# Substitutions in a minibinder against Cas2

The target is the CRISPR-associated endoribonuclease Cas2 from Thermodesulfobacteriota.

Target sequence: MKEKQFVIVSYDIADEERLRKIAKIMEDYGFRVLYSVFECYINRSLFEEMKTKVEKLIDHLEDSVIYYFLCEHCREKIEHIGRTPFYLEEEKVEVV

Starting minibinder sequence: SRSRRLRRRYMREIMRFIRRVARRARKLKPAERRRFVRKGFRGLSEALGEFIEDLDYEDARELIIEGHRAFRREMRRAQ

Computed backbone of the complex, before any changes:
């Protein structure tokens, strides 16, 4: 049995045309909650289908897409698509 | 609840980070600014990923949405 889970997808797309195309893809899988943020309630198979479409479209050097998986035992996982040329370990949130 | 109190604390920390990114972005040339803002976006996601591990579903969802809303708002103001 393939269980559905909540996935929040947030993206930062450098190009207006790619931005529009990505938003159209996301509308097939979830609901917009912000300008560039969607909430999806989908199983893993549908998630992989969505991810494949997004990965074919983004510019891996200029764009970023982040998936937040929200389930009771899985909410600590996030997934980044694409290898950004920027940073992997800097600018941590300061703790007081 | 504890989760709600943590979410509020984490949101304050995220806002501090976002404002720091915005301040630095305003000092950069447009091309460098876009690259730096992308770095900030990734930094935000890494912090959110860490913080939501401590939260129940509703607070985690709220933190993610509010964090990204604030980030976009502050980066647009920094242009």
């Amino acid at each position: 049995m393939k269980e559905k889970q909540f996935v929040i997808v947030s993206y930062d797309i450098a190009d207006e045309e790619r931005l529009r195309k990505i938003a159209k893809i996301m509308e097939d899988y979830g609901f917009r909650v912000l300008y560039s943020v969607f909430e999806c309630y989908i199983n893993r198979s549908l998630f992989e289908e969505m991810k494949t479409k997004v990965e074919k479209l983004i510019d891996h050097l200029e764009d970023s897409v982040i998936y937040y998986f929200l389930c009771e035992h899985c909410r600590e996982k996030i997934e980044h698509i694409g290898r950004t040329p920027f940073y992997l370990e800097e600018e941590k949130v300061e703790v007081v | 609840s504890r989760s709600r109190r943590l979410r509020r604390r984490y949101m304050r920390e995220i806002m501090r980070f976002i404002r720091r990114v915005a301040r630095r972005a305003r000092k950069l040339k447009p091309a460098e600014r876009r690259r730096f803002v992308r770095k900030g976006f990734r930094g935000l996601s890494e912090a959110l990923g860490e913080f939501i591990e401590d939260l129940d579903y509703e607070d985690a969802r709220e933190l993610i949405i509010e964090g990204h809303r604030a980030f976009r708002r502050e980066m647009r103001r920094a242009q």

Nothing here is measured in the laboratory: all structures and binding effects are computational predictions.

## Round 1: R38F

The starting design is the reference, the design each variant is compared with. Its R38, in helix 2, lies against target E62 and forms a salt bridge with it. Would the binder bind better or worse after R38F?

Result: Worse, by the prediction. The binder shifts, and F38 rests against target E62, D63 and S64. An uncharged ring probably suits this acidic patch less well than arginine, which can pair charges and donate hydrogen bonds.

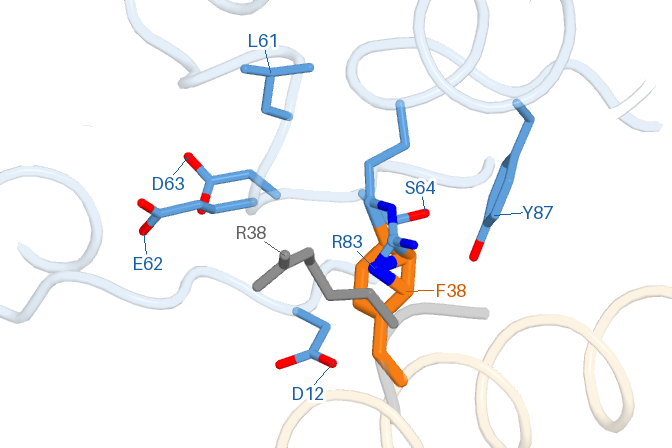
R38F near target E62, D63 and S64, with the old side chain gray, the new one orange and target residues blue. Dashes in these pictures mark polar contacts in a single prediction; some don't hold up in repeat predictions, and the text doesn't count them.

## Round 2: I65L

Binder I65, in helix 3, sits against target V33 and L34. Does the I65L variant gain or lose affinity compared with the reference?

Result: Neither; predicted affinity is conserved. L65 keeps the same partners, though the pose moves and binder H68 leaves target V37. This hydrophobic patch seems to accept either isomer.

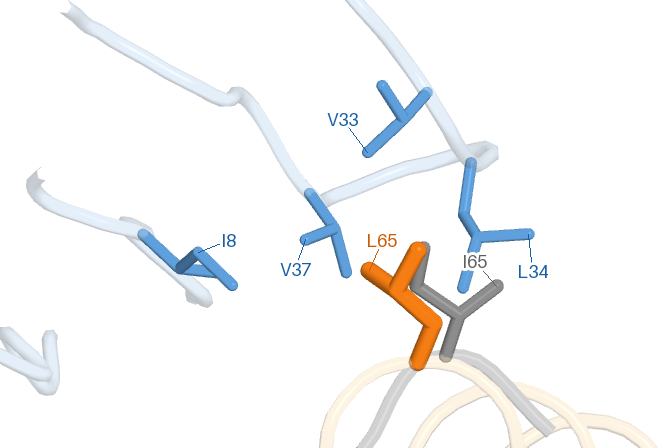
I65L with target I8, V33, L34 and V37.

## Round 3: R34F

Binder R34, in helix 2, has no stable contact with the target. Would the R34F variant outcompete the reference?

Result: No, it is predicted to lose. F34 reaches target A14, but the binder shifts and its R38 loses the salt bridge to target E62. Removing a positive charge near the acidic loop may cost more than a small hydrophobic contact returns.

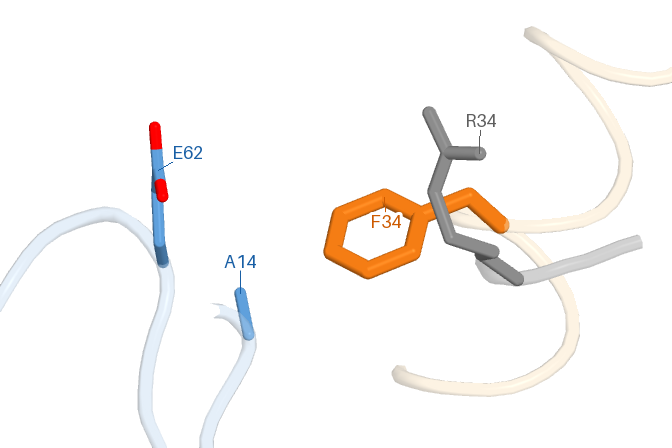
R34F with target A14 and E62.

## Round 4: R35K

Binder R35, also in helix 2, makes no lasting target contact. Would the R35K variant bind better or worse than the reference?

Result: Neither; the prediction is about the same. K35 keeps the charge and likewise finds no partner. As the pose adjusts, binder R38 loses its salt bridge to target E62 and binder H68 leaves target V37, so neither contact appears essential.

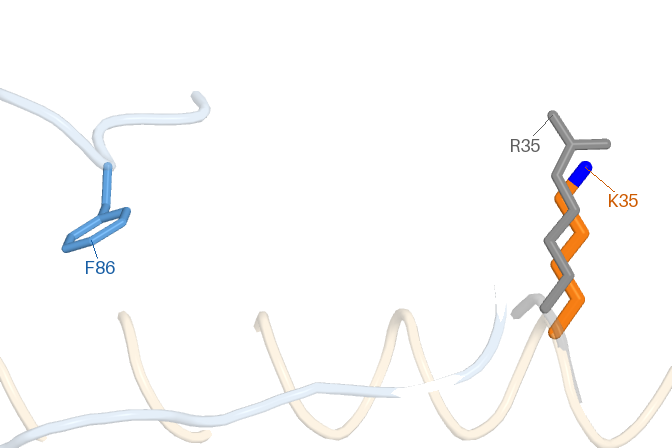
R35K with target F86.

## Round 5: R42E

Binder R42, in helix 2, leans on target H80. Should we expect R42E to leave binding intact, or change it?

Result: Change it for the better, according to the prediction. In a shifted pose, E42 hydrogen-bonds to target S64, while the salt bridge from binder R38 to target E62 is lost. The carboxylate is a good acceptor for a serine hydroxyl, and it may also ease repulsion along this arginine-rich helix. The R42E design becomes the reference.

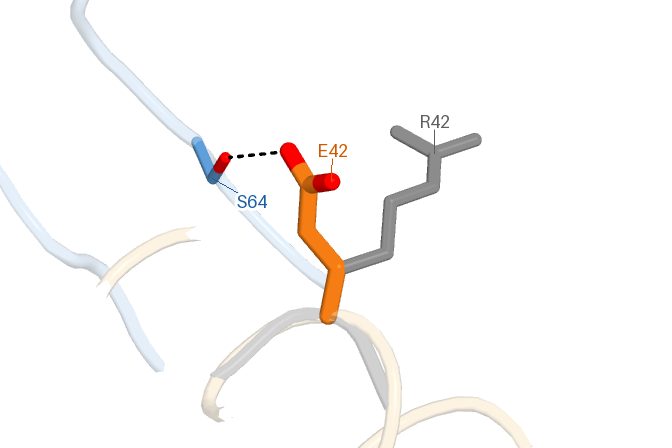
R42E with target S64, the old binder laid onto the new pose.

## Round 6: L48I

Binder L48, in helix 2, rests on target Y68. Would L48I count as an affinity-maturing substitution?

Result: No, predicted affinity stays flat. I48 still meets Y68, and a shift lets binder S45 hydrogen-bond to the same tyrosine. Either aliphatic shape seems to cover the ring adequately.

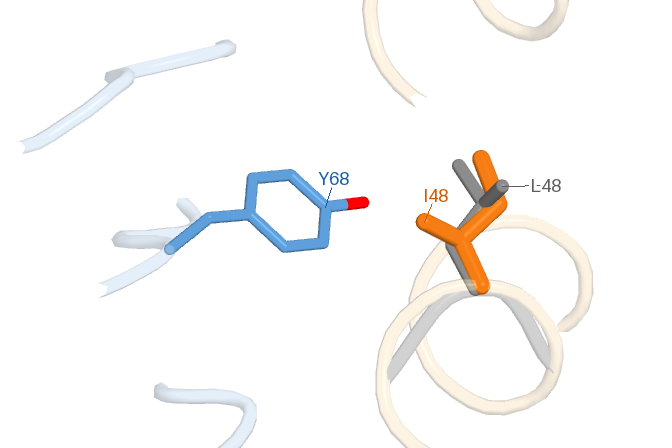
L48I with target Y68, the old binder superposed on the new pose.

## Round 7: I64T

Binder I64, in helix 3, nestles against target I8 and Y68. Would the binder bind better or worse after I64T?

Result: Far worse, the prediction says. The binder adopts a different pose, with T64 against target L46. Threonine is branched like isoleucine but smaller and polar, so it probably cannot supply the hydrophobic packing that holds helix 3 on these strands.

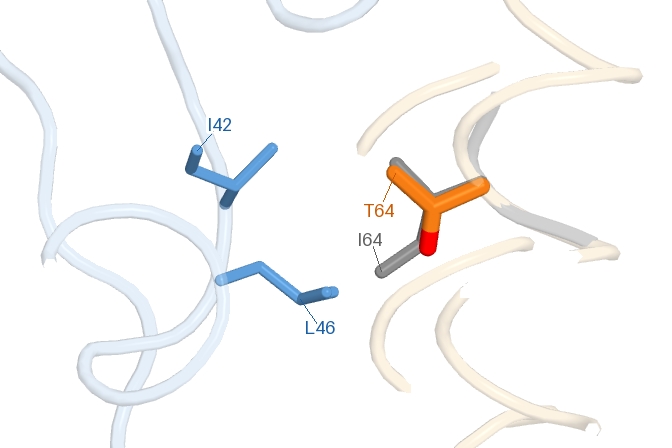
I64T with target I42 and L46, the old binder laid onto the new pose.

## Round 8: I52F

Binder I52, in helix 2, only grazes target Y68 and L70. Does the I52F variant gain or lose affinity relative to the reference?

Result: Neither; computed affinity holds steady. F52 makes fuller contact with both residues, and in the adjusted pose binder I65 reaches target I8. The contacts do not explain why this extra packing brings no gain.

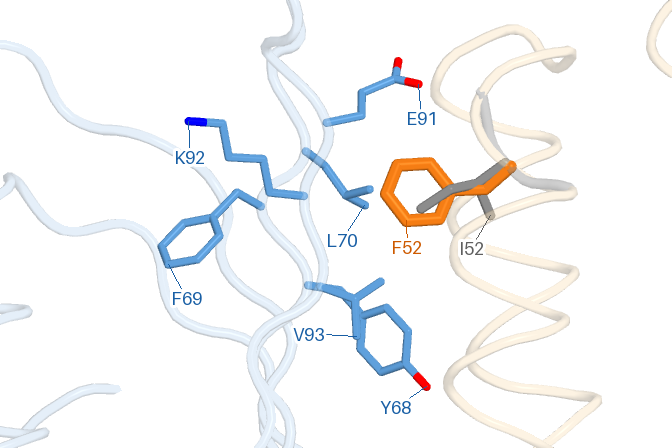
I52F with target Y68, F69, L70 and neighbors, the old binder overlaid on the new pose.

## Round 9: E58A

Binder E58, in helix 3, forms a salt bridge with target R75. Would the E58A variant outcompete the reference?

Result: Plausibly not; they are predicted to be evenly matched. The pose shifts and A58 has no steady partner. The bridge may be worth little because charged groups give up favorable contact with water in order to pair.

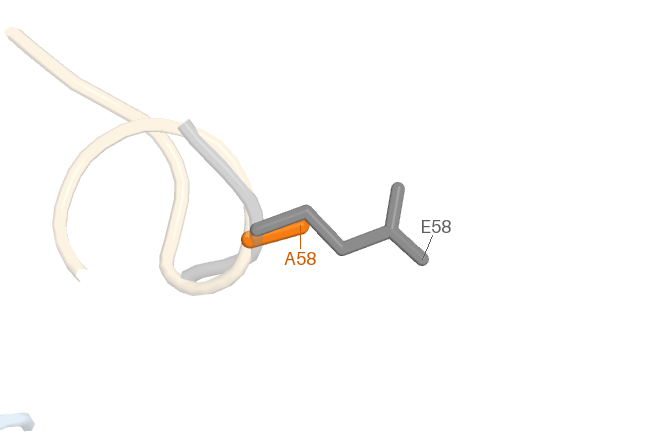
E58A, the old binder laid onto the new pose, with no target residue close enough to draw.

## Round 10: G49D

Binder G49, in helix 2, just brushes target Y68. Would the G49D variant bind better or worse than the reference?

Result: Neither; modelled binding is about the same. The binder moves, and D49 also only skims Y68. There seems to be room for a side chain here, but nothing for a carboxylate to pair with.

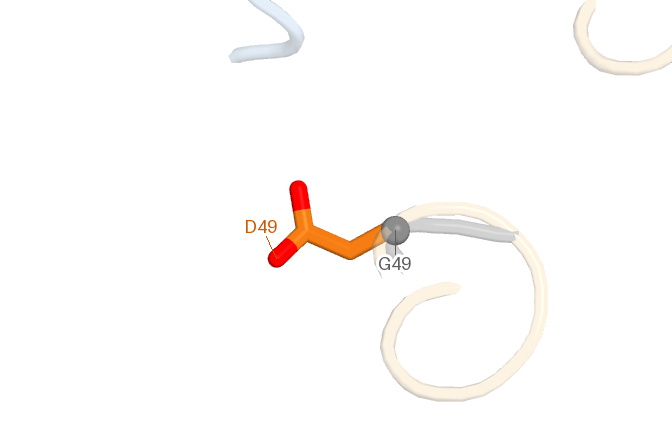
G49D, the old binder superposed on the new pose, with no target residue near enough to show.

## Round 11: F41N

Binder F41, in helix 2, lies across target S10, Y11, D12, S64 and I66. Should we expect F41N to leave binding intact, or change it?

Result: Change it, and much for the worse in the prediction. N41 retains only a faint contact with target D12. In the shifted pose, binder R38 leaves target E62 and binder E42 loses its hydrogen bond to target S64, although binder S45 gains one to target Y68. A small amide probably cannot cover the broad surface that the ring occupies.

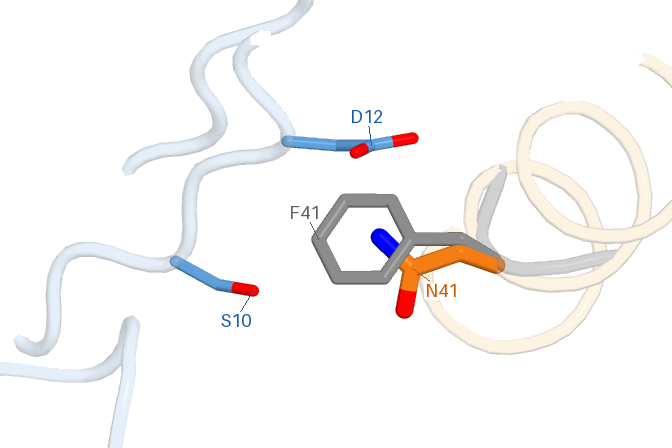
F41N with target S10 and D12, the old binder laid onto the new pose.

## Round 12: F41H

The reference still has F41 against target S10, Y11, D12, S64 and I66. Would F41H count as an affinity-maturing substitution?

Result: No, it erodes predicted affinity, though less than asparagine does. H41 keeps all those partners and adds hydrogen bonds to target S10 and S64. With the accompanying shift, binder R34 hydrogen-bonds to the backbone of target D12 and binder R38 meets target S64.

A ring apparently preserves the fit, but burying a polar one may cost more than its hydrogen bonds repay. Both variants suggest a need for size and hydrophobicity together.

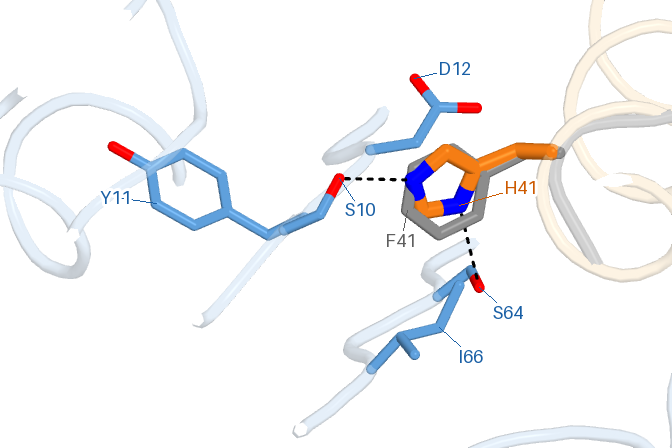
F41H with target S10, Y11, D12, S64 and I66, the old binder overlaid on the new pose.

## Round 13: S45G

Binder S45, one turn along helix 2 from F41, sits against target I66. Would the binder bind better or worse after S45G?

Result: Better, as modelled. The pose shifts, and G45 lightly touches target I66, Y68 and I78. Glycine usually destabilizes a helix, but here the absence of a side chain may let the helix settle closer and avoid burying a hydroxyl against isoleucine. The design with R42E and S45G becomes the reference.

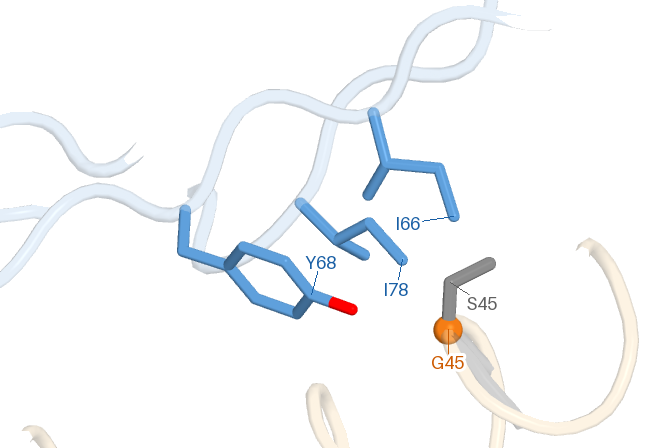
S45G with target I66, Y68 and I78, the old binder laid onto the new pose.

## Round 14: F17L

Binder F17, in helix 1, has no stable target contact. Does the F17L variant gain or lose affinity compared with the reference?

Result: Neither; affinity is predicted to be conserved. The pose moves, but L17 also stays clear of the target. Exchanging hydrophobic residues away from the interface probably matters little.

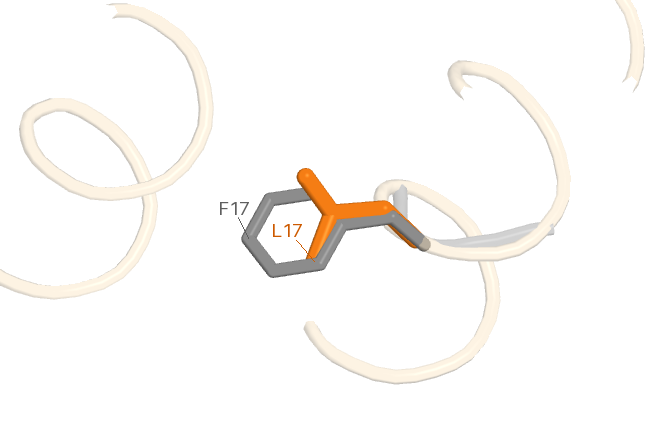
F17L, the old binder superposed on the new pose, with no target residue close enough to draw.

## Round 15: G45K

Binder G45 is in light contact with target I66, Y68 and I78. Would the G45K variant outcompete the reference?

Result: No, it is predicted to lose by a wide margin. K45 presses on target I66, and as the binder shifts, its R38 loses packing against target D63 and its E42 against target S64. A long, charged side chain probably wedges the helix away from this hydrophobic spot. The order of glycine, then serine, then lysine fits a site with very little room.

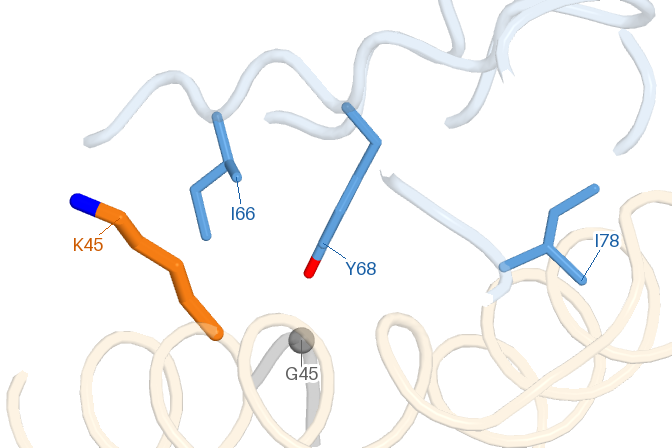
G45K with target I66, Y68 and I78.

## Round 16: G49A

In the current reference, binder G49 skims target Y68, K77 and I78. Would the G49A variant bind better or worse?

Result: Neither; it is computed to bind about as well as the reference. A49 rests on target I78, and binder E42 gains packing and a hydrogen bond with target T84. As with aspartate, a small side chain seems to fit here without adding much.

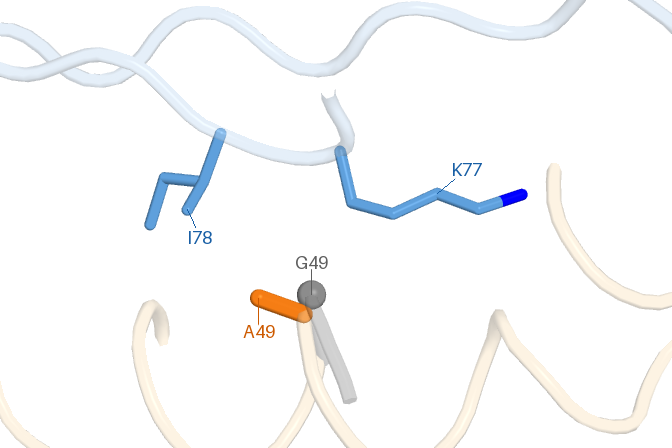
G49A with target K77 and I78.

## Round 17: R34E

Binder R34 now engages the target, with a salt bridge to D12, packing against A14 and a hydrogen bond to the backbone of E62. Should we expect R34E to leave binding intact, or change it?

Result: Change it for the worse, by the prediction. E34 keeps only a glancing contact with target A14. The pose shifts, and binder R38 loses its hydrogen bonds to target S64 and the backbone of D63. Glutamate is probably repelled by target D12 and E62. Together with R34F, this suggests that the position favors a positive charge.

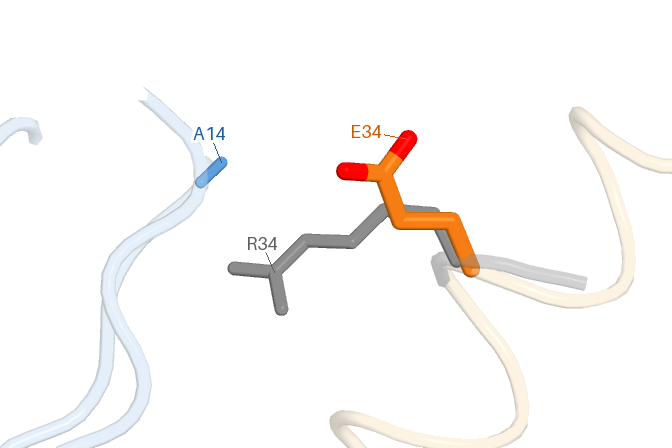
R34E with target A14, the old binder laid onto the new pose.

## Round 18: E53A

Binder E53, in helix 2, lies against target K77. Would E53A count as an affinity-maturing substitution?

Result: No, computed affinity stays level. After a shift, A53 just brushes target R75 and E91. The glutamate forms no steady salt bridge with K77 in the reference, which may be why it is dispensable.

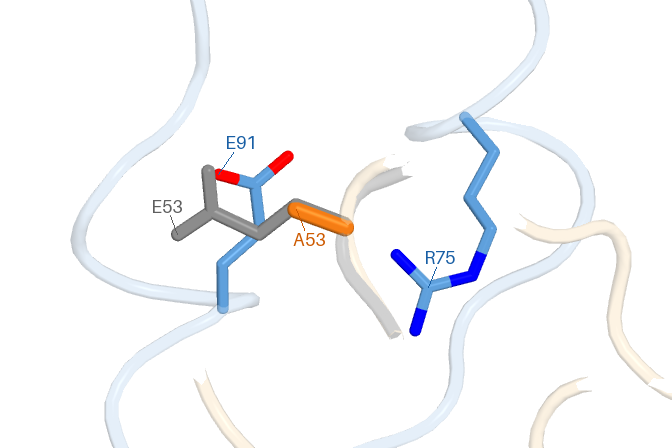
E53A with target R75 and E91, the old binder overlaid on the new pose.

## Round 19: A47V

Binder A47, in helix 2, makes no lasting contact with the target. Would the binder bind better or worse after A47V?

Result: Neither; predicted binding is similar. V47 finds no steady partner either, so the added bulk probably has no bearing on the interface.

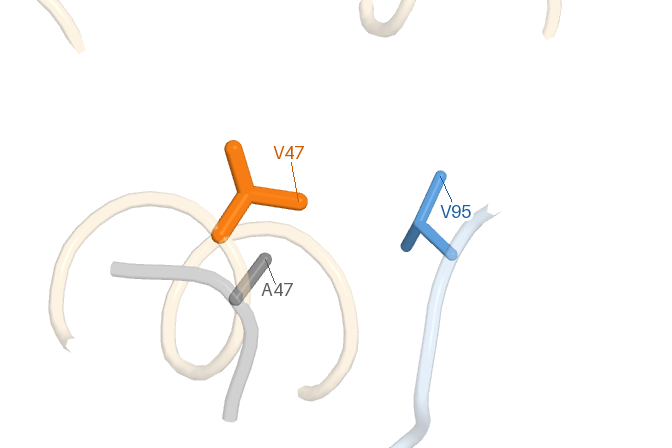
A47V with target V95.

## The final design

The best design carries R42E and S45G. It is predicted to bind far better than the starting design, and its interface is modelled with confidence.

Final minibinder sequence: SRSRRLRRRYMREIMRFIRRVARRARKLKPAERRRFVRKGFEGLGEALGEFIEDLDYEDARELIIEGHRAFRREMRRAQ

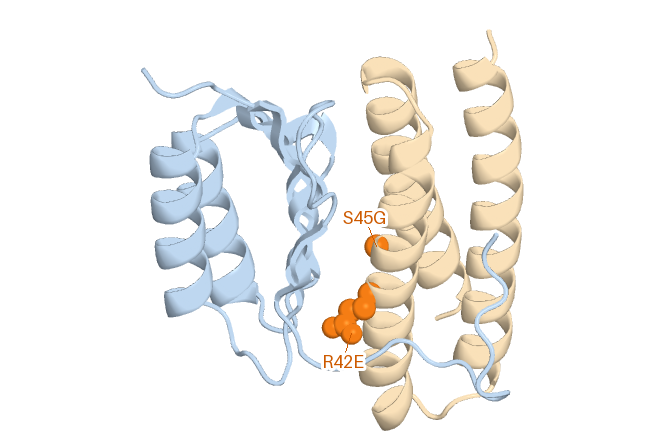
The final complex, with the target pale blue, the binder pale orange and the side chains that differ from the start as orange spheres.

## What this target wants from a binder

The predictions favor two helices laid across the target's strands and anchored by hydrophobic side chains. Binder position 41 does best with a large nonpolar ring over target S10, Y11, D12, S64 and I66, and position 64 with a hydrophobic side chain, here isoleucine, against target I8, Y68 and L70. Positions 48 and 65 accept leucine or isoleucine. Position 45 does best as glycine, probably because the helix passes so close to target I66.

Around the target's acidic D12, E62 and D63, the predictions favor arginine at binder positions 34 and 38. Nearby, position 42 prefers glutamate, which hydrogen-bonds to target S64. Binder Y57 and R61 pair with target E39, H68 with target S10 and Y68, and R72 with target D12, while R69 rests on target L34. These positions are never varied, so their importance is untested.

The substitutions to avoid, on these predictions, are smaller polar residues at 41 or 64, a long charged side chain at 45, and loss of the positive charge at 34 or 38. Those tried at 17, 35, 47, 49, 52, 53 and 58 make little difference, even where they add packing or remove a salt bridge.